# Tuning a minibinder against a bL12 C-terminal domain protein

The target is a large ribosomal subunit protein bL12 C-terminal domain-containing protein from Streptomycetaceae: MPEQFLLICDEIPQDIVLLDVGPRPLEVAKALRALVGVGLWRAKQIVTQMPPVRLAEGVGDDVTATWVGPLCDAGAVIELRTRWRYRPGQGPLPVG

The starting design is an 88-residue minibinder: SNRLFNMRAGDRGYGFRADVEKDKNGYIVFFEVWEVKDGKAFPIRIVIKKYKEPPTKEEVAKELVKKVKLVLPDVDISEEDVEIVVRQ

Co-folded model of the target and the binder:
């Protein structure tokens, strides 16, 4: 039987991590240039680096919603890693 | 804000769920690992992958197990431990 659970916080800081560039690394590099604002050289470095590659640290829902779609459309596999400490009776807190 | 979820949790304090959503250009799948403690569930890892063609529930379940083993290598997990949700 399913158990009911309570999600404590709506806006949880997350890291955006590139787990796999996928079959189209140039498309991923183009997306990174558009989203992050890095130059082509830096974008190529990121897509050739051995995963996992942290693309953003402790960002909010606005950033994750903006970045995940285009990166996944380009073929990338993305991980969102939640950064908080659980405390009974409180919502998740950002890692300081 | 707080929300209630129905989530199956094993004895190990983790919930494993994949949500399959139709997207403009294919299907997007969220492979989710949740920590369950004291009647509460918290997402700790969400892996997101886009599929051009609709994946079967079996394919999604196998992939979720694979992702969980990558993220939590010490957890013995099988396809019976996962929940697959298909959204229209």

Every structure and binding outcome described here is computed, and none has been measured.

## The site

In the starting model, the binder pairs strands with two stretches of the target. Its strand 1 forms backbone hydrogen bonds with target Glu3, Phe5 and Leu7, while its strand 4 runs along target Ile78 to Thr82. Side chains from strand 4 also reach target Leu19 and a helix bearing Val68, Cys72 and Asp73.

Each mutant is built on the baseline, the best design so far, and compared with it. All substitutions are in the binder.

## The N-terminus, strand 4 and the turn before it

In S1N/K49V, binder Ser1 starts with a backbone hydrogen bond to target Asp10, and Lys49 rests on target Val77. The mutant is a poorer predicted binder. No reliable pose emerges. Valine may be too short to replace the lysine's long hydrocarbon stem, though either substitution could be responsible.

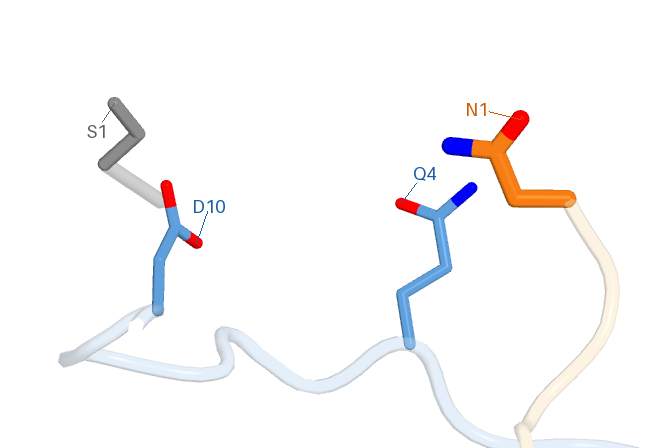
S1N overlaid on the baseline pose near target Gln4 and Asp10, with the old side chain gray, the new one orange and target residues blue. The close-ups each come from a single predicted structure, whose polar contacts are dashed; the discussion ignores those that don't recur across predictions.

F42R/R45N changes two strand 4 residues. Phe42 lies against target Ile8, Trp84 and Pro92, while Arg45 forms a salt bridge with target Glu79 and leans on the like-charged Arg81. The calculation strongly disfavors the pair and cannot place the binder with confidence. Putting a charge on a hydrophobic patch and removing a salt bridge are both plausible costs.

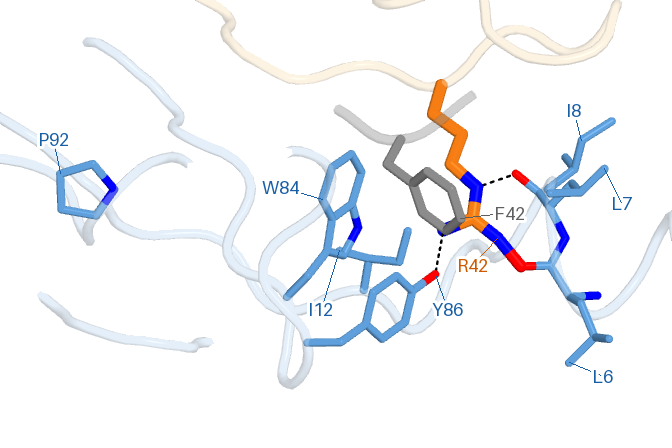
F42R with target Leu7, Ile8, Trp84 and Pro92.

A41P/P43L alters Ala41, which touches target Phe5, and Pro43, whose backbone hydrogen-bonds to target Thr82. This is a much poorer predicted binder, with no dependable pose. Proline restricts the backbone and lacks an amide hydrogen, so moving it may distort the start of strand 4.

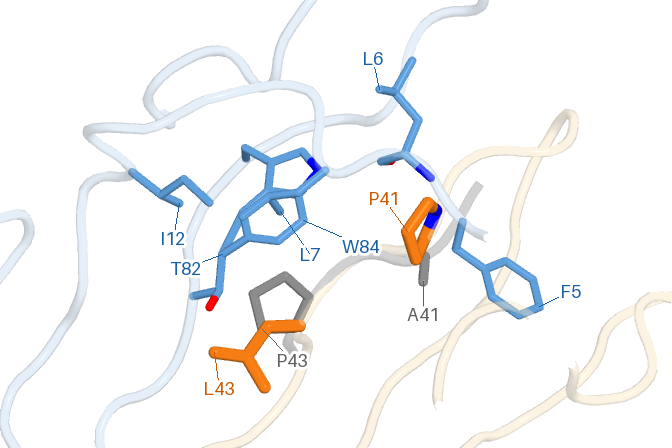
A41P and P43L on the baseline pose, near target Phe5, Thr82 and Trp84.

V36W/A41R enlarges Val36 in strand 3 and Ala41 in strand 4, both of which contact target Phe5. The mutant is heavily disfavored by the calculation. Its placement is uncertain, but two large side chains could well crowd the target's ring.

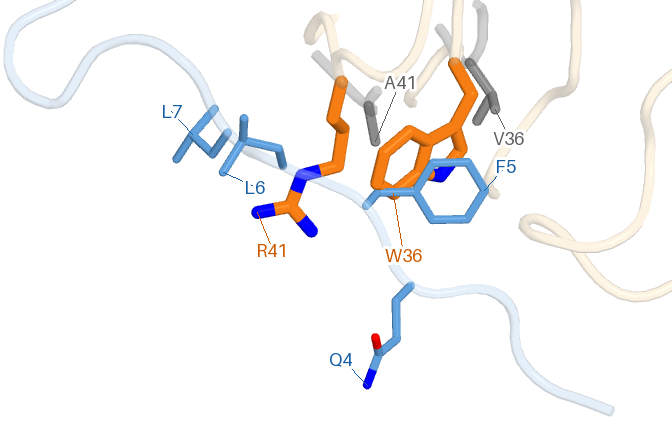
V36W and A41R on the baseline pose, beside target Gln4 through Leu7.

K37H/D38S sits at the end of strand 3 and in the following turn, where neither Lys37 nor Asp38 touches the target consistently. The result is a far poorer predicted binder without a trustworthy pose. Contacts do not explain this, although a change in the turn's shape might.

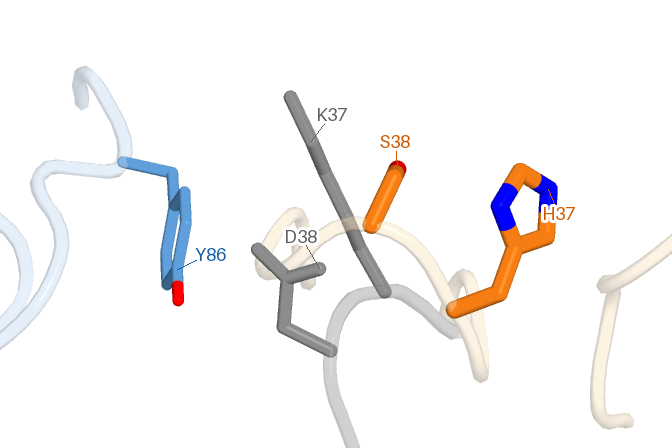
K37H and D38S on the baseline pose, with target Tyr86.

## Along the paired strands

N2S/R45L replaces Asn2, which lies on target Leu6, and Arg45, the partner of target Glu79. The calculation disfavors it by a wide margin, and no clear pose is found. Both mutants lacking Arg45 have now fared badly, which suggests that its salt bridge matters, though each carries a second substitution.

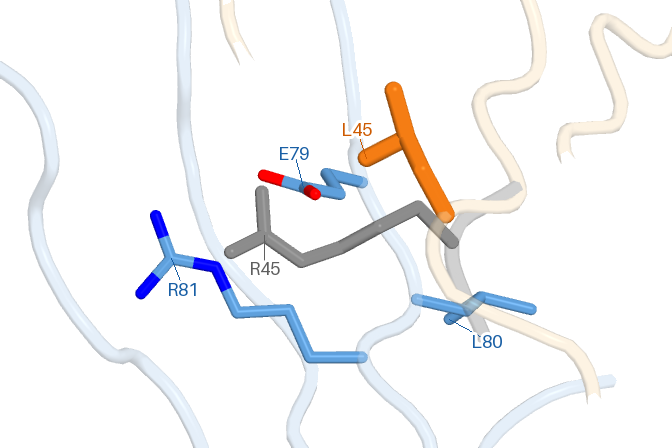
R45L on the baseline pose, across from target Glu79, Leu80 and Arg81.

R3L/V47Y involves both strands. Arg3 pairs through its backbone with target Leu7, and Val47 nestles against target Leu19 and Glu79. Predicted binding is much poorer, and the model settles on no firm arrangement. Leucine can in principle make the same backbone bond, so suspicion falls on fitting a tyrosine into a valine's space, but the two effects are not separated.

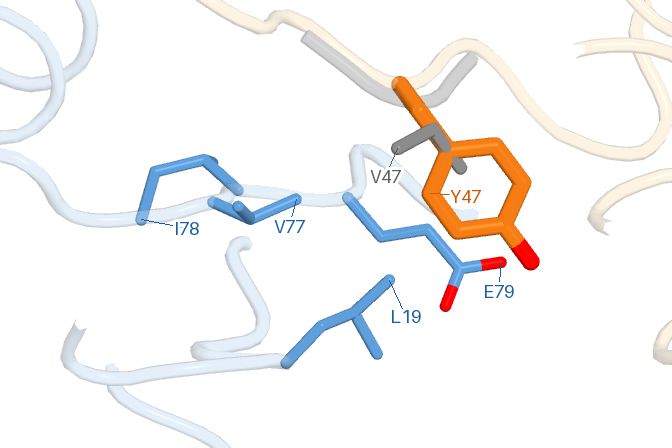
V47Y on the baseline pose, with target Leu19 and Val77 through Glu79.

V47A/I48M shrinks that same valine and changes its neighbor. Ile48 contacts target Val68, Cys72 and Leu80, and its backbone bonds to target Ile78. This mutant is also strongly disfavored by the calculation, with its pose unresolved. Both old residues are beta-branched, a shape that suits strands, so the pair may weaken the strand as well as its hydrophobic packing.

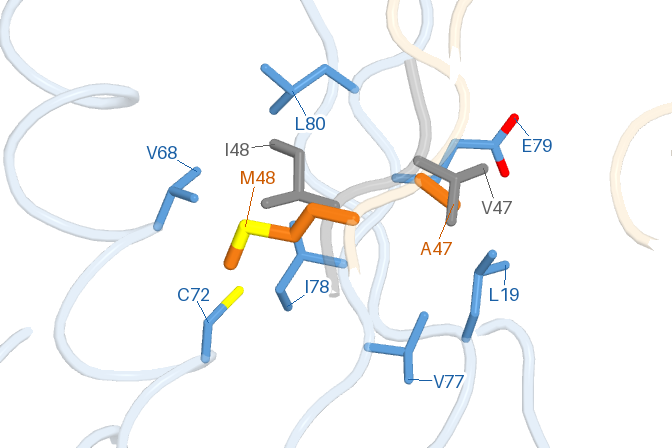
V47A and I48M on the baseline pose, among target Leu19, Val68, Cys72 and Leu80.

M7R/I46N makes two hydrophobic positions polar. Met7 covers target Phe5 and pairs with the backbone of target Glu3, while Ile46 pairs with the backbone of target Leu80. The mutant is a far poorer predicted binder and has no convincing pose. Arginine may suit the aromatic patch badly, and asparagine tends to be a weak strand former.

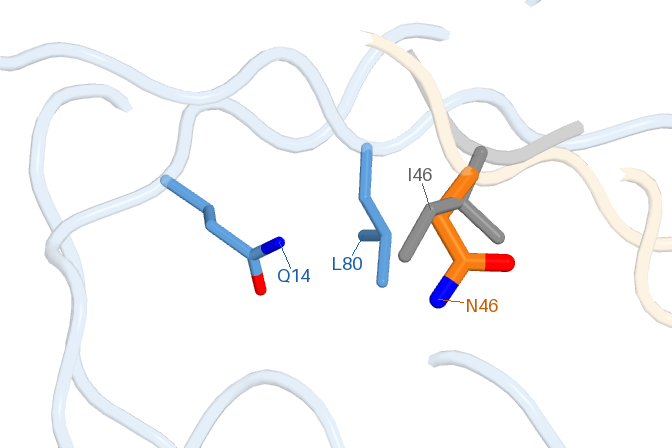
I46N on the baseline pose, near target Gln14 and Leu80.

A9L/I46M changes Ile46 again, along with Ala9, a loop residue touching target Phe5. The calculation rates it about level with the baseline, and it is not kept. Leu9 still touches the ring, and Met46 keeps the backbone bond to target Leu80. Position 46 apparently accepts another hydrophobic residue that can hold the strand pairing.

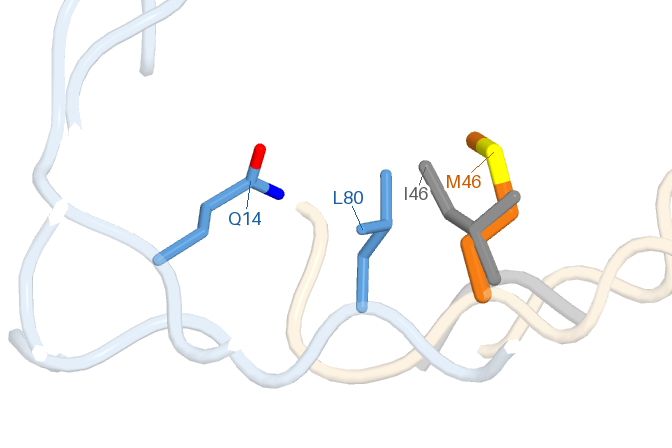
I46M with target Gln14 and Leu80.

S1E/K40M replaces Ser1, bonded to target Asp10, and Lys40, which rests on target Ile8. It is sharply disfavored by the calculation, and no pose can be trusted. Glutamate might be repelled by the target's aspartate, though the methionine could also contribute.

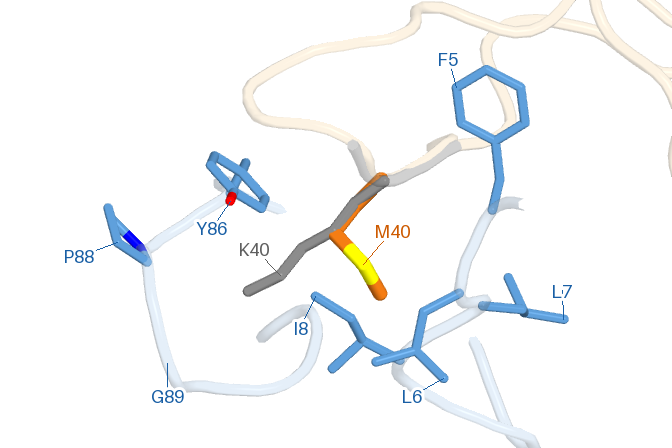
K40M on the baseline pose, near target Leu6, Ile8 and Tyr86.

S1R/V47I returns to Ser1 beside target Asp10 and Val47 against target Leu19 and Glu79. This is a better predicted binder, and it becomes the baseline. Arg1 lies against the aspartate in place of the old hydrogen bond, while Ile47 keeps both of valine's partners. Isoleucine adds one carbon and retains the branching that tyrosine and alanine lack, so it may fill the space better. The arginine's charge could help too, and neither is tested alone.

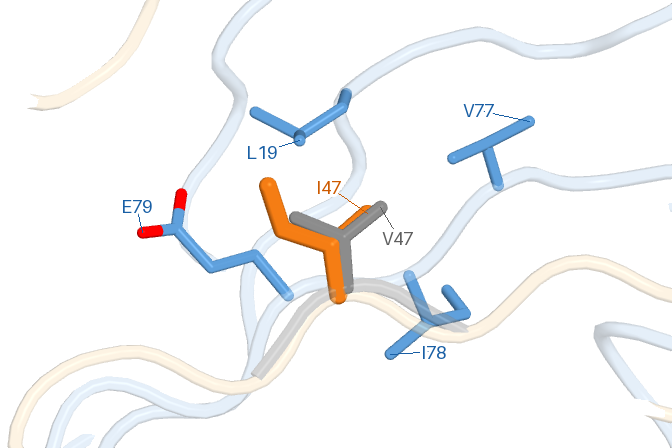
V47I with target Leu19, Val77, Ile78 and Glu79.

## Position 42 and the helix

F42A/K67W trims Phe42, now resting on target Ile8 and Trp84, and replaces Lys67 in helix 1, which only grazes target Val77. The calculation favors the mutant, and both substitutions are carried forward. The pose shifts: Ala42 retains only target Trp84, while Trp67 lies across target Leu19 and Val77. Binder Asn2 loses its contact with target Leu6, and Arg3 loses both its packing and its backbone bond with target Leu7. New hydrophobic burial by the tryptophan may outweigh these losses, or the smaller alanine may let the binder settle differently.

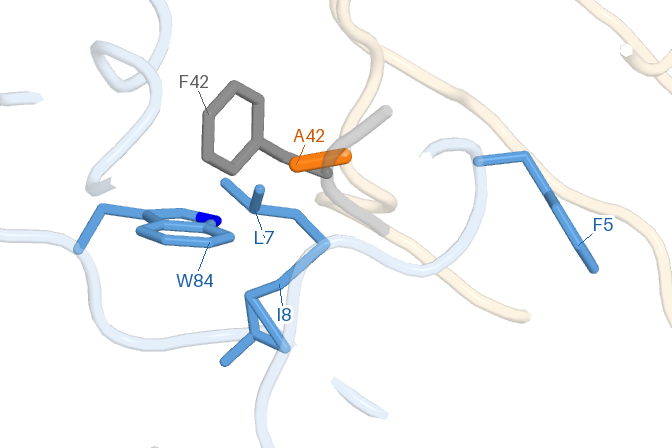
F42A with target Phe5, Leu7, Ile8 and Trp84.

L64F/L70F changes two helix leucines, neither in regular contact with the target. It is a better predicted binder and takes over as the baseline. The pose moves again, and Phe70 reaches target Leu19, while Phe64 makes no lasting contact. Extra cover for that leucine is the likeliest explanation, although Phe64 could act through the binder's own packing.

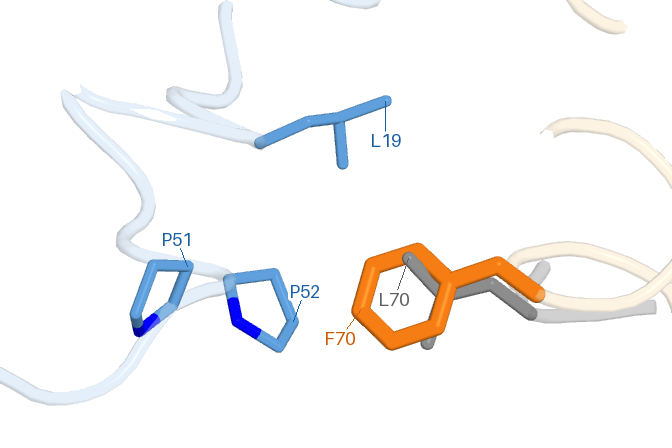
L70F with target Leu19, Pro51 and Pro52.

## The edges of the interface

A9N/I44V alters Ala9, which no longer holds a target contact, and Ile44, paired through its backbone with target Thr82. Predicted binding is essentially unchanged, so the baseline stays. Despite a shift in pose, Val44 keeps the bond, and Asn9 gains no partner. A backbone interaction plausibly tolerates so small a side-chain change.

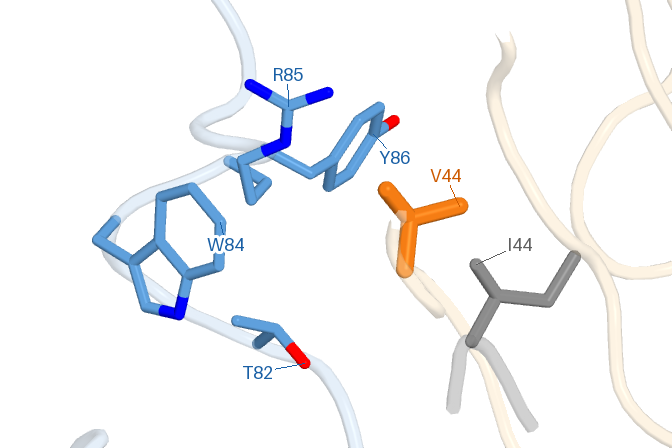
I44V with target Thr82, Trp84, Arg85 and Tyr86.

N2A/K40E changes two residues that are now marginal: Asn2 brushes target Leu7 and Ile8, and Lys40 brushes target Leu6. The calculation has no real preference, and the mutant is set aside. Ala2 skims target Leu6 and Leu7, Glu40 settles against target Leu6, Ile8 and Tyr86, and binder Phe5 gains contact with target Leu6 and Leu7. The added contacts do not explain the flat result, but lysine appears dispensable at position 40 in this pose.

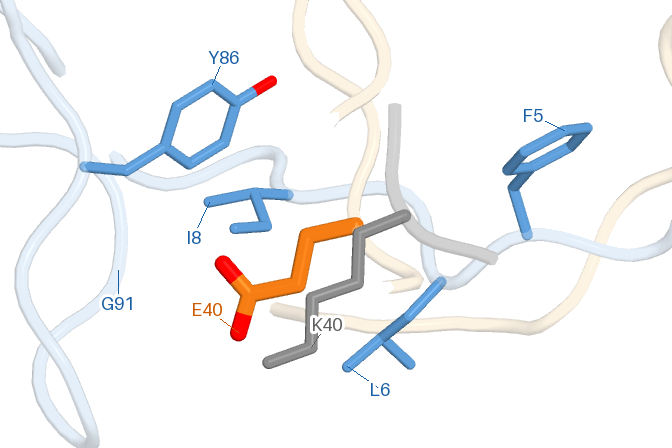
K40E with target Leu6, Ile8 and Tyr86.

F5Y/I44L replaces binder Phe5, in faint contact with target Glu3 and Phe5, and Ile44, opposite target Thr82. It is neither a better nor a poorer predicted binder to any clear degree, and is not adopted. The pose shifts, Tyr5 has no consistent partner, and Leu44 preserves the backbone bond. As with valine, position 44 seems to depend more on its backbone than on its exact side chain.

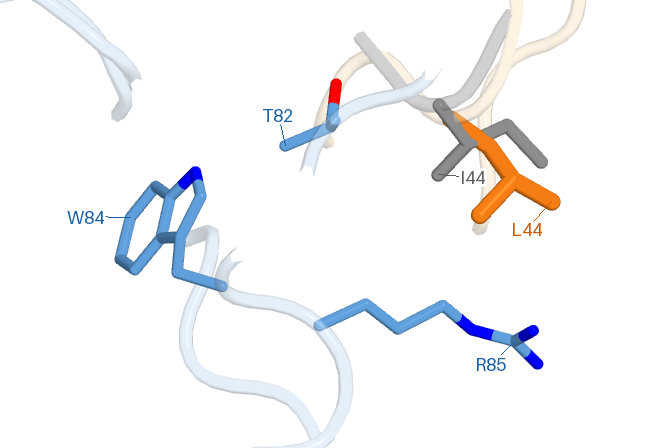
I44L with target Thr82, Trp84 and Arg85.

R1S/K50V restores serine at position 1, where Arg1 only skims target Leu7 through Asp10. It also replaces Lys50, which lies on target Cys72 and Asp73 and forms a salt bridge with the latter. The calculation finds it comparable to the baseline, which stands. Ser1 has no stable contact, and Val50 keeps only target Cys72. Meanwhile binder Arg3 and Phe5 gain packing on target Leu7, and binder Leu4 on target Leu6. Those gains may offset the lost salt bridge, or the bridge may contribute little.

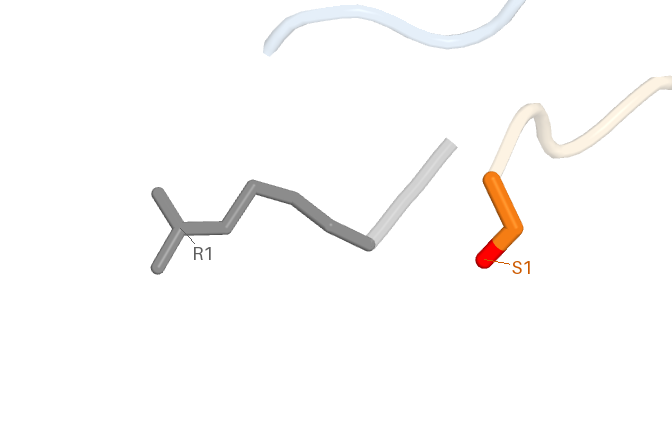
R1S with the baseline binder overlaid on the mutant's pose, and no target residue near enough to be drawn.

M7L/F70Y swaps Met7, on target Phe5, and Phe70, on target Leu19, for similar residues. Predicted binding stays about the same, and neither substitution is retained. Leu7 covers the target's ring and forms a backbone bond with target Glu3. Tyr70 trades the leucine contact for a hydrogen bond to the backbone of target Pro51, perhaps a roughly even exchange.

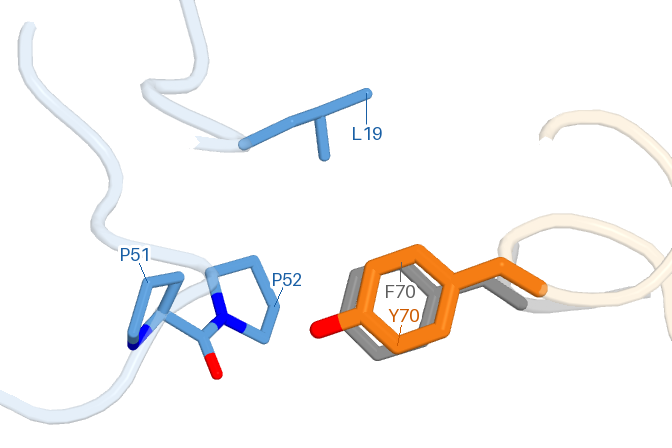
F70Y with target Leu19, Pro51 and Pro52.

## The whole complex

The best design carries S1R/F42A/V47I/L64F/K67W/L70F: RNRLFNMRAGDRGYGFRADVEKDKNGYIVFFEVWEVKDGKAAPIRIIIKKYKEPPTKEEVAKEFVKWVKFVLPDVDISEEDVEIVVRQ

It is a far better predicted binder than the starting design, and its interface is modelled with confidence. Strand 4 remains paired with the target, and the helix now contributes Trp67, Phe70 and Val71 around target Leu19. Binder Ala41 makes a backbone bond with target Leu6, and Arg3 forms a salt bridge with target Asp10.

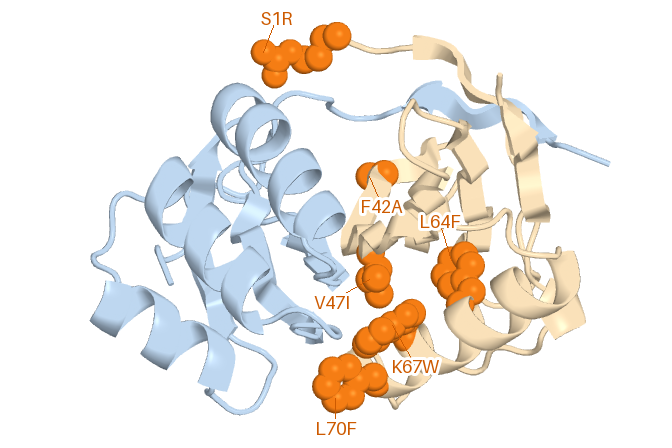
The final complex, with the target pale blue, the binder pale orange and side chains that differ from the start shown as orange spheres.

## What this target wants

The predictions favor a binder built around strand pairing, with the backbone of binder residues 43, 44, 46 and 48 bonded to target Thr82, Leu80 and Ile78. Positions 44 and 46 accept some variation among hydrophobic side chains. Isoleucine is the preferred choice seen at 47, against target Leu19 and Glu79, and at 48, against target Val68, Cys72 and Leu80. Arg45 is worth keeping opposite target Glu79, whereas the salt bridge from Lys50 to target Asp73 appears replaceable.

Beside the strand, the predictions favor large aromatic residues on the helix: tryptophan at 67 over target Leu19 and Val77, and phenylalanine or tyrosine at 70. Target Phe5 is suited by methionine or leucine at binder position 7, and alanine suffices at 42 alongside Trp67. Binder positions 1, 2, 5 and 40 look permissive once the helix is engaged.

The disfavored mutants suggest avoiding tyrosine or alanine at 47, asparagine at 46, arginine at 7 or 42, bulk at 36 and 41, and changes to Pro43 or the turn at 37 and 38. Because every substitution comes paired with another, and these warnings all arise on the starting design, they are inferences from the predictions that single substitutions would need to confirm.